# Side-chain changes in an antibody Fv modelled against a DUF4258 protein

The target was a DUF4258 domain-containing protein from Chloroflexota, possibly a single domain of it.

Target sequence: MPYRVSNHAREEAQRRGIPMELIQQVMASPGQIVAAHRGRNAYQSKVEIDGALYLVRIIVELGDPTSIITVYRTSKIEKYWSSDE

Starting Fv: VH: QVQLKQSGAELMKPGASVKISCKATGYTFTYYEYEWVKQRPGHGLEWIGEIFPAENLINYNEKFKGKATLTADTSSNTAYMQLSSLTSEDSAVYYCARDSSKEDEEDDDDRIAFWGQGTSVTVSS VL: DIQLTQSPASLSASVGETVTITCRASGNIENMLAWYQQKQGKSPQLLVYNTDDLEDGVPSRFSGSGSGTQYSLKINSLQPEDFGNYYCQHQAEYPLTFGGGTKLELK

The site was rich in basic residues. It initially included helical H8, the stretch from A35 to R40, and residues from Y72 to Y80. All structures and binding effects were predicted in silico, and none was measured.

Numbering runs sequentially along each chain. Binder residues are marked VH or VL, and unmarked residues belong to the target. Each candidate was compared with the baseline, the best design up to that point.

## 1. VH 110 and VL 53

Should D to E at VH position 110 and D to T at VL position 53 be made, recognition was predicted to deteriorate. In CDR-H3, VH E110 kept the contact with H37 and added a salt bridge to R38. However, VL T53 lost a marginal contact with K79, and VL Q91 no longer rested against H37. The new bridge apparently did not compensate, and the baseline stood.

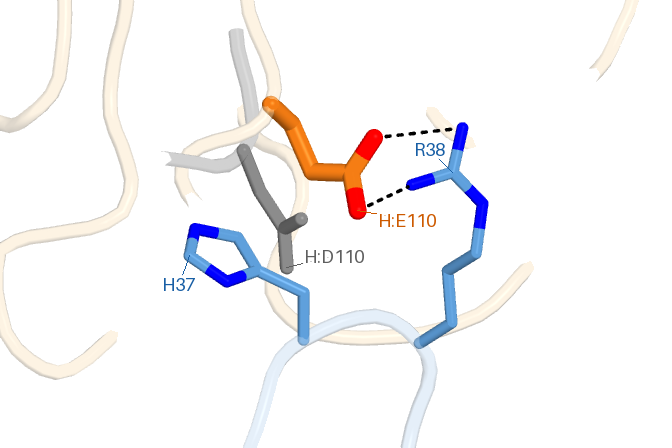
D to E at VH position 110 near H37 and R38, with the old side chain gray, the new one orange and target residues blue. Only one of the repeated predictions is pictured each time, with dashes for its possible hydrogen bonds; only those that persist from model to model count as bonds in the text.

## 2. VH 106

Introduced into CDR-H3, E to D at VH position 106 gave improved predicted affinity. The glutamate had hydrogen-bonded to S75. The aspartate kept that bond, added one to the S75 backbone and sat against the residue. A shorter acid probably fitted this target loop more closely, and the change was carried forward.

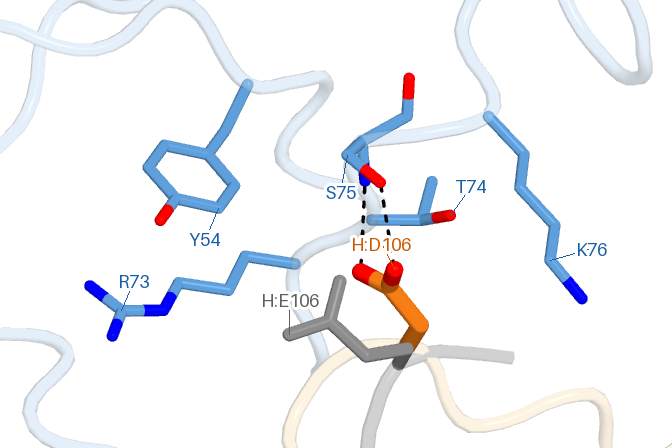
E to D at VH position 106, with R73, T74, S75 and K76.

## 3. VH 52 and VL 32

The variant with F to Y at VH position 52 and M to L at VL position 32 was predicted to be a far weaker binder. VH F52 had lain against H8, and VL M32 against A35, A36 and H37. The candidate could not be placed reliably, so neither the added hydroxyl nor the branched leucine could be singled out. Both were discarded.

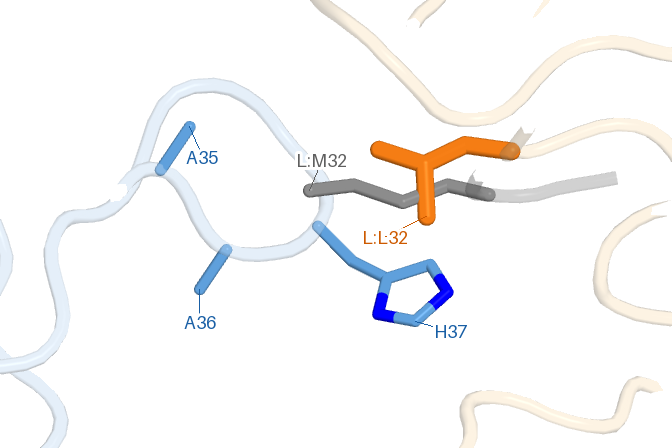
M to L at VL position 32, with A35, A36 and H37.

## 4. VH 57 and VL 94

Substituting L to Q at VH position 57 and Y to N at VL position 94 reduced predicted affinity. VH Q57 hydrogen-bonded to E61, which the leucine had only grazed. In CDR-L3, VL N94 hardly reached R38, against which the tyrosine had rested, and VH E50 also lost packing there. Poorer enclosure of R38 may have outweighed the new bond. The baseline was retained.

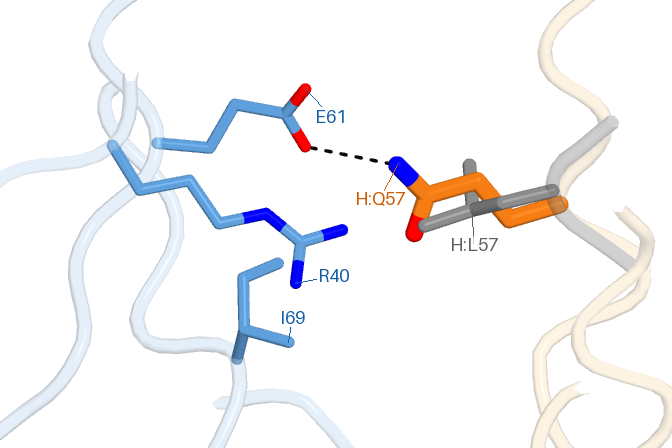
L to Q at VH position 57, with R40, E61 and I69.

## 5. VH 108

Should D to Y be made at VH position 108, recognition was expected to continue essentially unaltered. The aspartate had formed a salt bridge with K79 and a hydrogen bond with Y80. The ring instead lay against I59, T70 and Y72, while VH D109 bonded to Y80. Packing seemingly offset the lost charge pair, and the aspartate stayed.

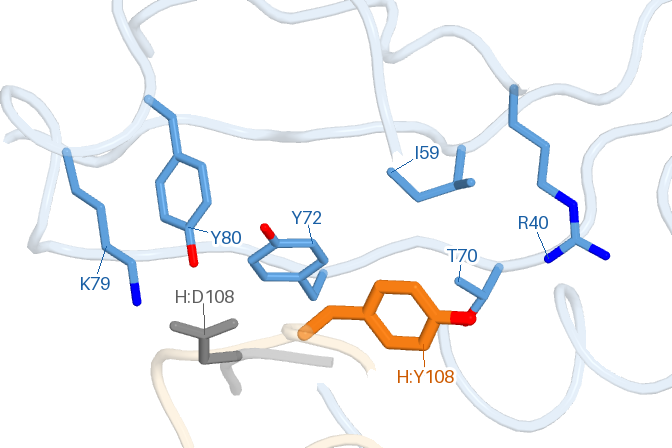
D to Y at VH position 108, with I59, T70, Y72, K79 and Y80.

## 6. VH 54, 55 and 99 and VL 30

Introduced together, A to E at VH position 54, E to F at VH position 55, D to V at VH position 99 and E to D at VL position 30 improved predicted affinity. The pose shifted. In CDR-H2, VH E54, replacing an alanine that only brushed H8, took over a hydrogen bond to the N7 backbone from VH E55. VH F55 spread across R4, V5, S6 and S67.

VH V99 exchanged a salt bridge with R38 for packing, and VL D30 made no stable contact. Elsewhere, VH F52 moved from H8 to S6 and I69, and VH E50 gained a bridge to R40. No single change could be credited, and all four entered the baseline.

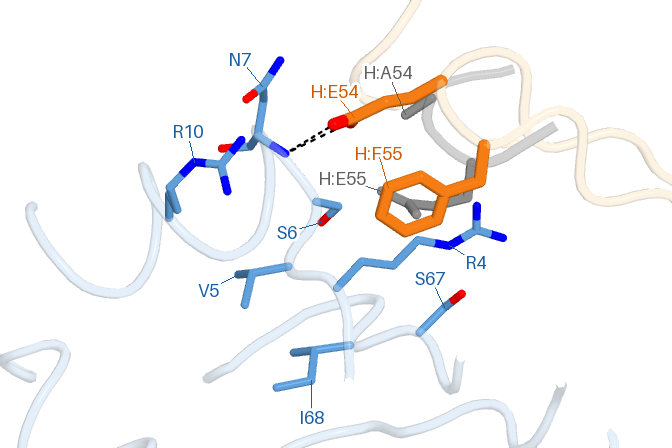
E to F at VH position 55 and A to E at VH position 54 near R4, V5, S6, N7 and S67, with the old binder superposed on the new pose.

## 7. VL 92

As a variant of the baseline, A to Y at VL position 92 was an about equally effective binder in the prediction. Both residues hydrogen-bonded to R38 and G39 from backbone to backbone, which probably explains why the side chain mattered little. The alanine was kept.

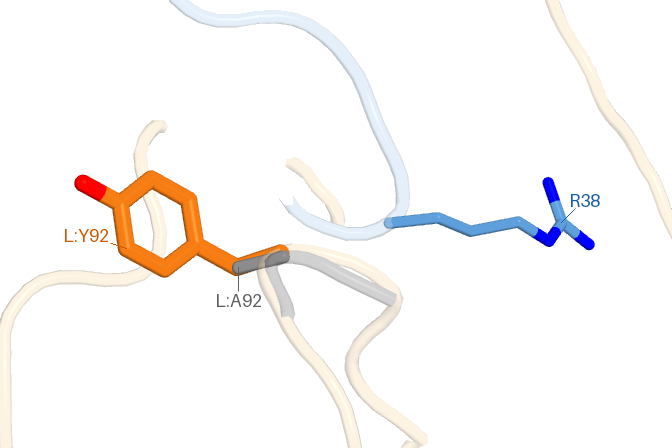
A to Y at VL position 92, with R38.

## 8. VH 107 and 108

The paired substitution of D to P at VH position 107 and D to E at VH position 108 reduced predicted affinity. VH D107 had bridged to K76 and K79 and bonded to Y80, whereas proline merely lay against R16, T70 and Y72. VH E108 preserved the R57 bridge that the aspartate made in this pose, but VH E35 and VH V99 lost their contacts with R38. Lost charge pairing was a plausible cause, and neither change was adopted.

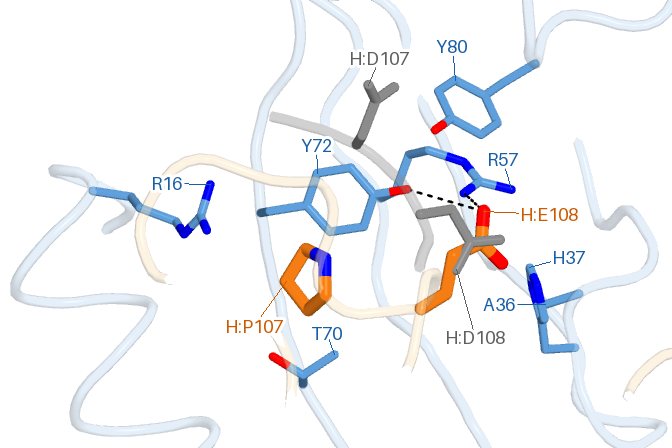
D to P at VH position 107 and D to E at VH position 108, with R16, H37, R57, Y72 and Y80.

## 9. VH 106

Should D to Y be made at VH position 106, recognition was predicted to deteriorate. The aspartate had nestled against T74 with a backbone hydrogen bond, while the tyrosine only skimmed Y80. Neighbouring VH D107 also lost its bridge to K76. The bulky ring probably unseated this part of CDR-H3, and the baseline stood.

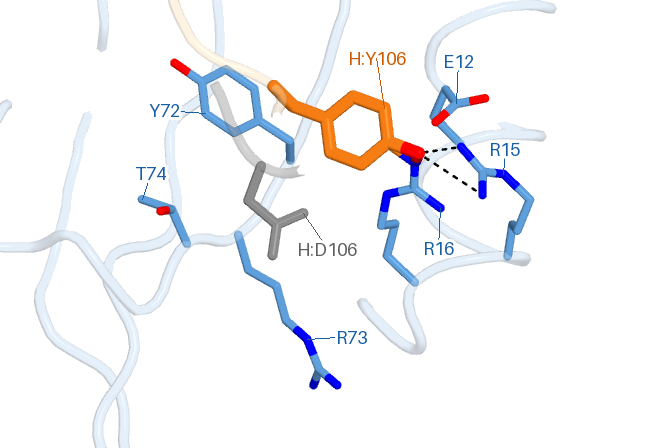
D to Y at VH position 106, with R16, Y72, R73 and T74.

## 10. VH 31 and 55

Introduced into the binder, Y to F at VH position 31 and F to I at VH position 55 severely compromised predicted affinity. VH F31 maintained the packing against H8 and E11. VH I55 contacted only R4, giving up V5, S6 and S67, and VH D108 lost its bridge to R57. The contacts pointed towards position 55, although the effects were not separated. Both changes were dropped.

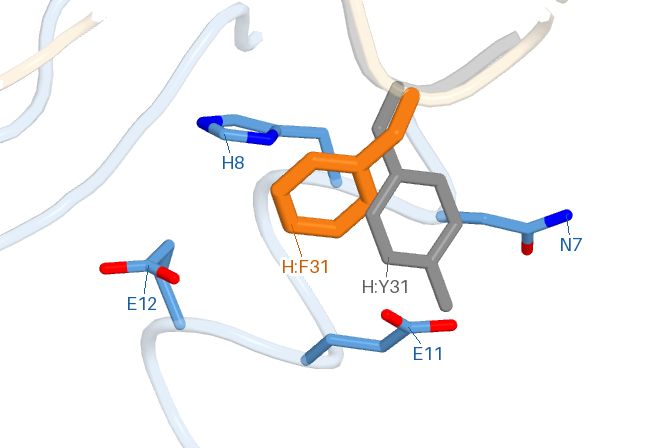
Y to F at VH position 31, with N7, H8, E11 and E12.

## 11. VH 54 and VL 92

The variant with E to I at VH position 54 and A to S at VL position 92 was a weaker binder in the model. VL S92 preserved the backbone bonds to R38 and G39. VH I54 lay against H8 and lacked the glutamate's bond to the N7 backbone, while other CDR-H2 contacts with R4, S6 and R40 lapsed. Loss of that polar anchor was the likelier cause. The baseline was unchanged.

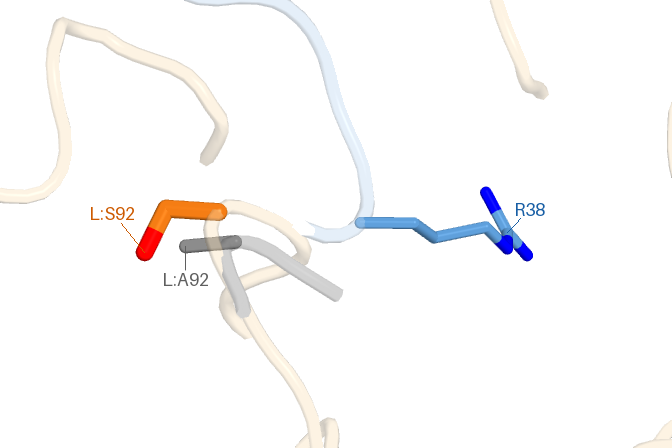
A to S at VL position 92, with R38.

## 12. VH 33 and VL 91

Substituting E to F at VH position 33 and Q to N at VL position 91 enhanced predicted affinity. In CDR-H1, a salt bridge to R40 gave way to a ring resting against R40 and I69. VL N91 kept the backbone bond to R38 and added contact with H37. With VH E50 also available to pair with R40, nonpolar cover may have been worth more than another acid. The pair was carried forward, its contributions unresolved.

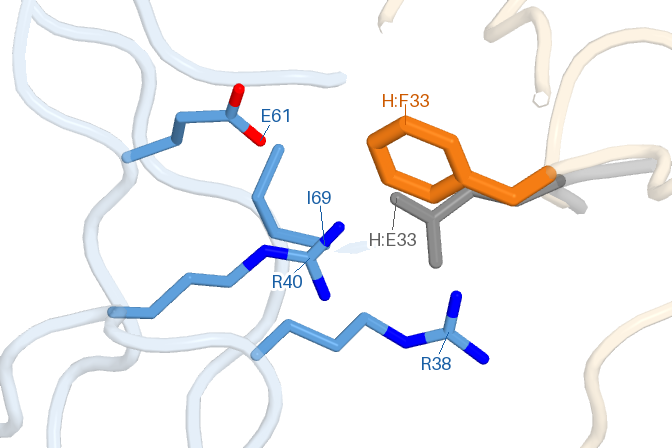
E to F at VH position 33, with R38, R40, E61 and I69.

## 13. VH 105

Should E to F be made at VH position 105, recognition was expected to deteriorate. Both residues made the same backbone hydrogen bond to R16, so the contacts did not explain the result. Removing negative charge near a basic surface may have contributed. The glutamate stayed.

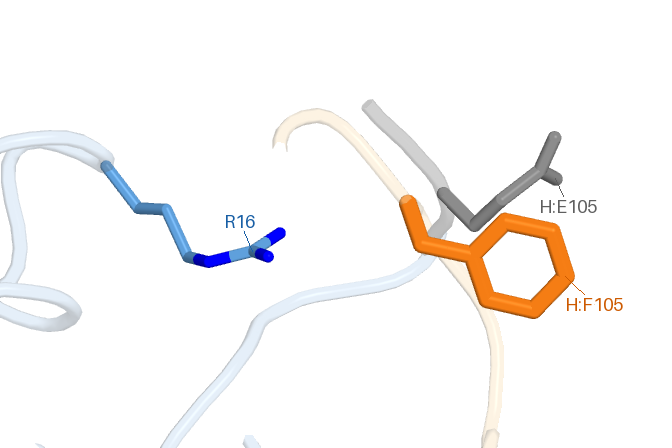
E to F at VH position 105, with R16.

## 14. VL 94

Introduced alone, Y to L at VL position 94 improved predicted affinity. Leucine gave up the tyrosine's hydrogen bond to R40 but stayed against R38, which VH F33 and VL N91 now also contacted. A compact hydrophobic residue seemed to let its neighbours close around the arginine, whereas the polar asparagine of candidate 4 had scarcely reached it. This candidate became the baseline.

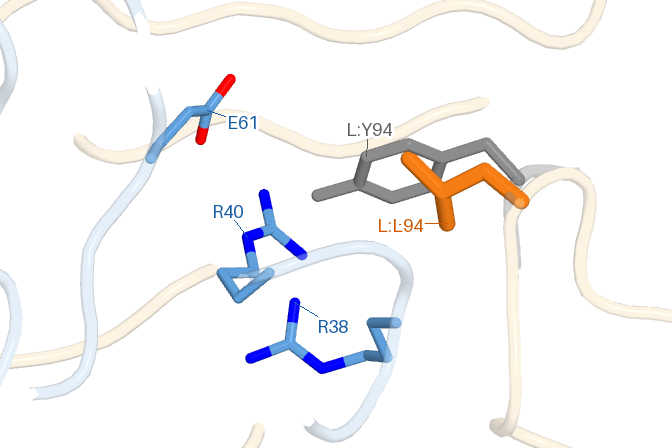
Y to L at VL position 94, with R38, R40 and E61.

## 15. VH 55

As a variant of the baseline, F to Q at VH position 55 was predicted to be a far weaker binder. Glutamine touched R4 and hydrogen-bonded to S67 but left V5 and S6 uncovered. Together with the isoleucine of candidate 10, this isolated change suggested that these strand residues favored a broad, flat ring. The phenylalanine was retained.

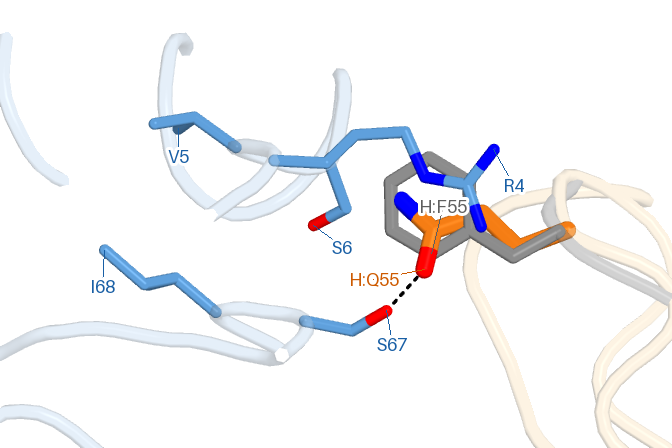
F to Q at VH position 55, with R4, V5, S6 and S67.

## 16. VH 35, 54, 104 and 106

Four VH substitutions, E to D at position 35, E to G at position 54, D to Y at position 104 and D to T at position 106, greatly reduced predicted affinity. VH D35 still bridged to R38, and VH Y104 made fuller contact with R15. However, VH G54 lost S6 and N7, and VH T106 lost T74 and S75. Releasing both anchors probably outweighed the gain, and the baseline stood.

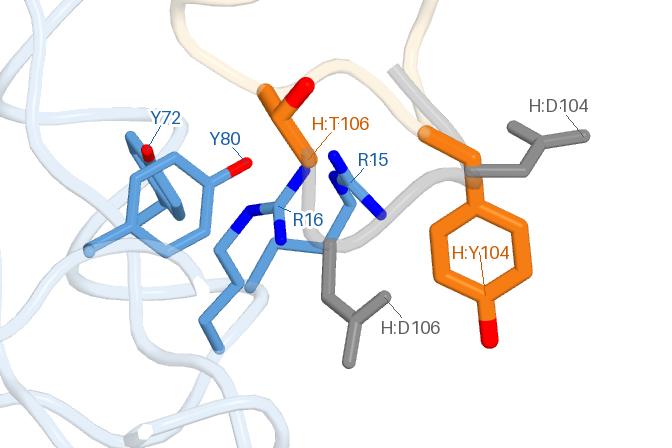
D to T at VH position 106 and D to Y at VH position 104 near R15, R16, Y72 and Y80, with the old binder superposed on the new pose.

## 17. VH 35, 57 and 108 and VL 96

Should E to A at VH position 35, L to I at VH position 57, D to L at VH position 108 and L to K at VL position 96 be made, recognition was predicted to deteriorate sharply. No reliable arrangement of the complex emerged. The changes removed the acids paired with R38 and R57, altered a leucine touching E61, and put lysine where leucine had met R38. Charge mismatch was plausible but unconfirmed, and none was kept.

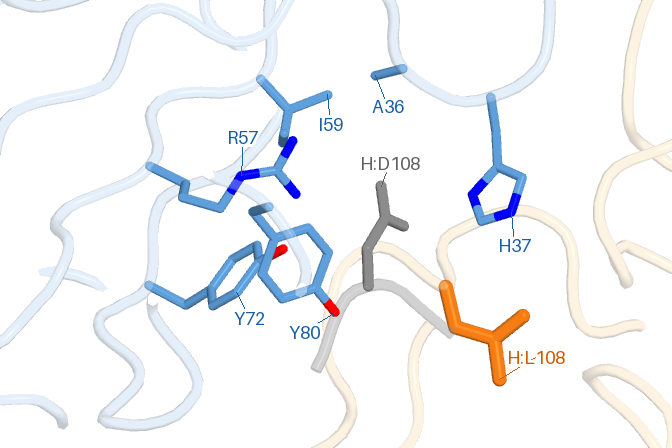
D to L at VH position 108, with H37, R57, Y72 and Y80.

## 18. VH 31, 52, 104 and 106

Introduced into VH, Y to S at position 31, F to D at position 52, D to E at position 104 and D to L at position 106 severely compromised predicted affinity. VH S31 still reached H8 and E11, and VH E104 remained peripheral. VH D52 abandoned S6 and I69, while VH L106 lost the bonds to T74 and S75. Packing around R38 also thinned. The losses probably accumulated, and the baseline was retained.

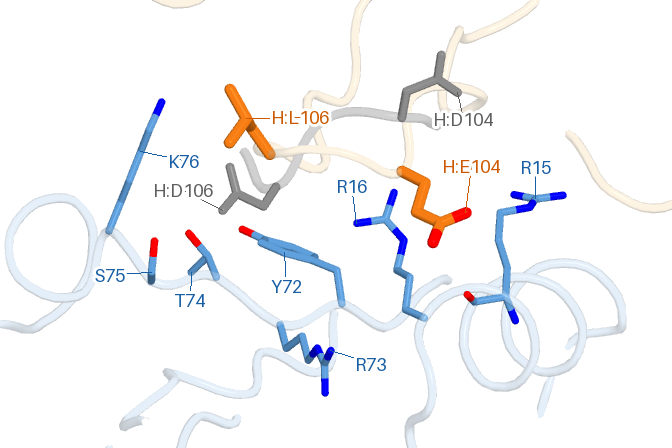
D to L at VH position 106 and D to E at VH position 104, with R15, R16, T74 and S75.

## Final design and target preferences

The best design was candidate 14, which also carried the changes of candidates 2, 6 and 12. Its interface was modelled with confidence, and its predicted binding was far better than that of the starting Fv.

Final Fv: VH: QVQLKQSGAELMKPGASVKISCKATGYTFTYYFYEWVKQRPGHGLEWIGEIFPEFNLINYNEKFKGKATLTADTSSNTAYMQLSSLTSEDSAVYYCARVSSKEDEDDDDDRIAFWGQGTSVTVSS VL: DIQLTQSPASLSASVGETVTITCRASGNIDNMLAWYQQKQGKSPQLLVYNTDDLEDGVPSRFSGSGSGTQYSLKINSLQPEDFGNYYCQHNAELPLTFGGGTKLELK

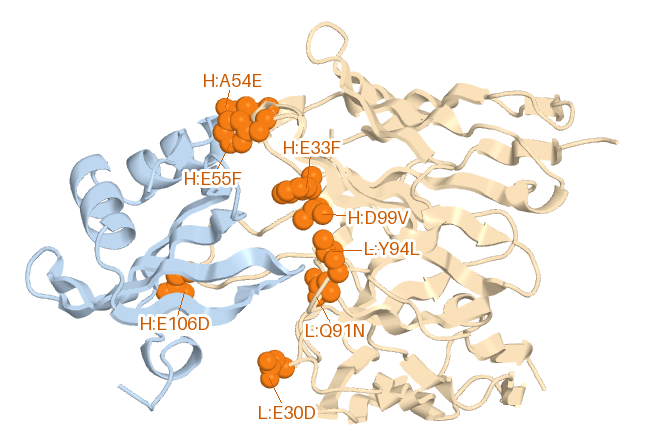
The final complex, with the target pale blue, the binder pale orange and side chains differing from the start as orange spheres.

The predictions favored surrounding R38 with both charge and nonpolar surface. Acids at VH 35, 50 and 110 paired with it, while VH F33, VH V99, VL L94 and VL L96 enclosed it. VL M32, VL N50 and VL N91 met the adjacent H37.

At the target's N-terminal end, the models favored an aromatic ring at VH 55 over R4 to S6, and a glutamate at VH 54 bonding to the N7 backbone. VH F52 and VH Y31 supplied further aromatic contact, although neither was varied alone. In CDR-H3, they favored a short acid at VH 106 for T74 and S75, and acids at VH 105 and 107, the latter pairing with K76 and K79. Tyrosine was tolerated at VL 92 and, in an earlier pose, at VH 108.

The predictions argued against bulk at VH 106, nonaromatic residues at VH 55, loss of the acid at VH 105 and, less directly, a small polar residue at VL 94 or positive charge beside R38. An added hydrogen bond or salt bridge did not ensure a predicted gain when packing was lost with it.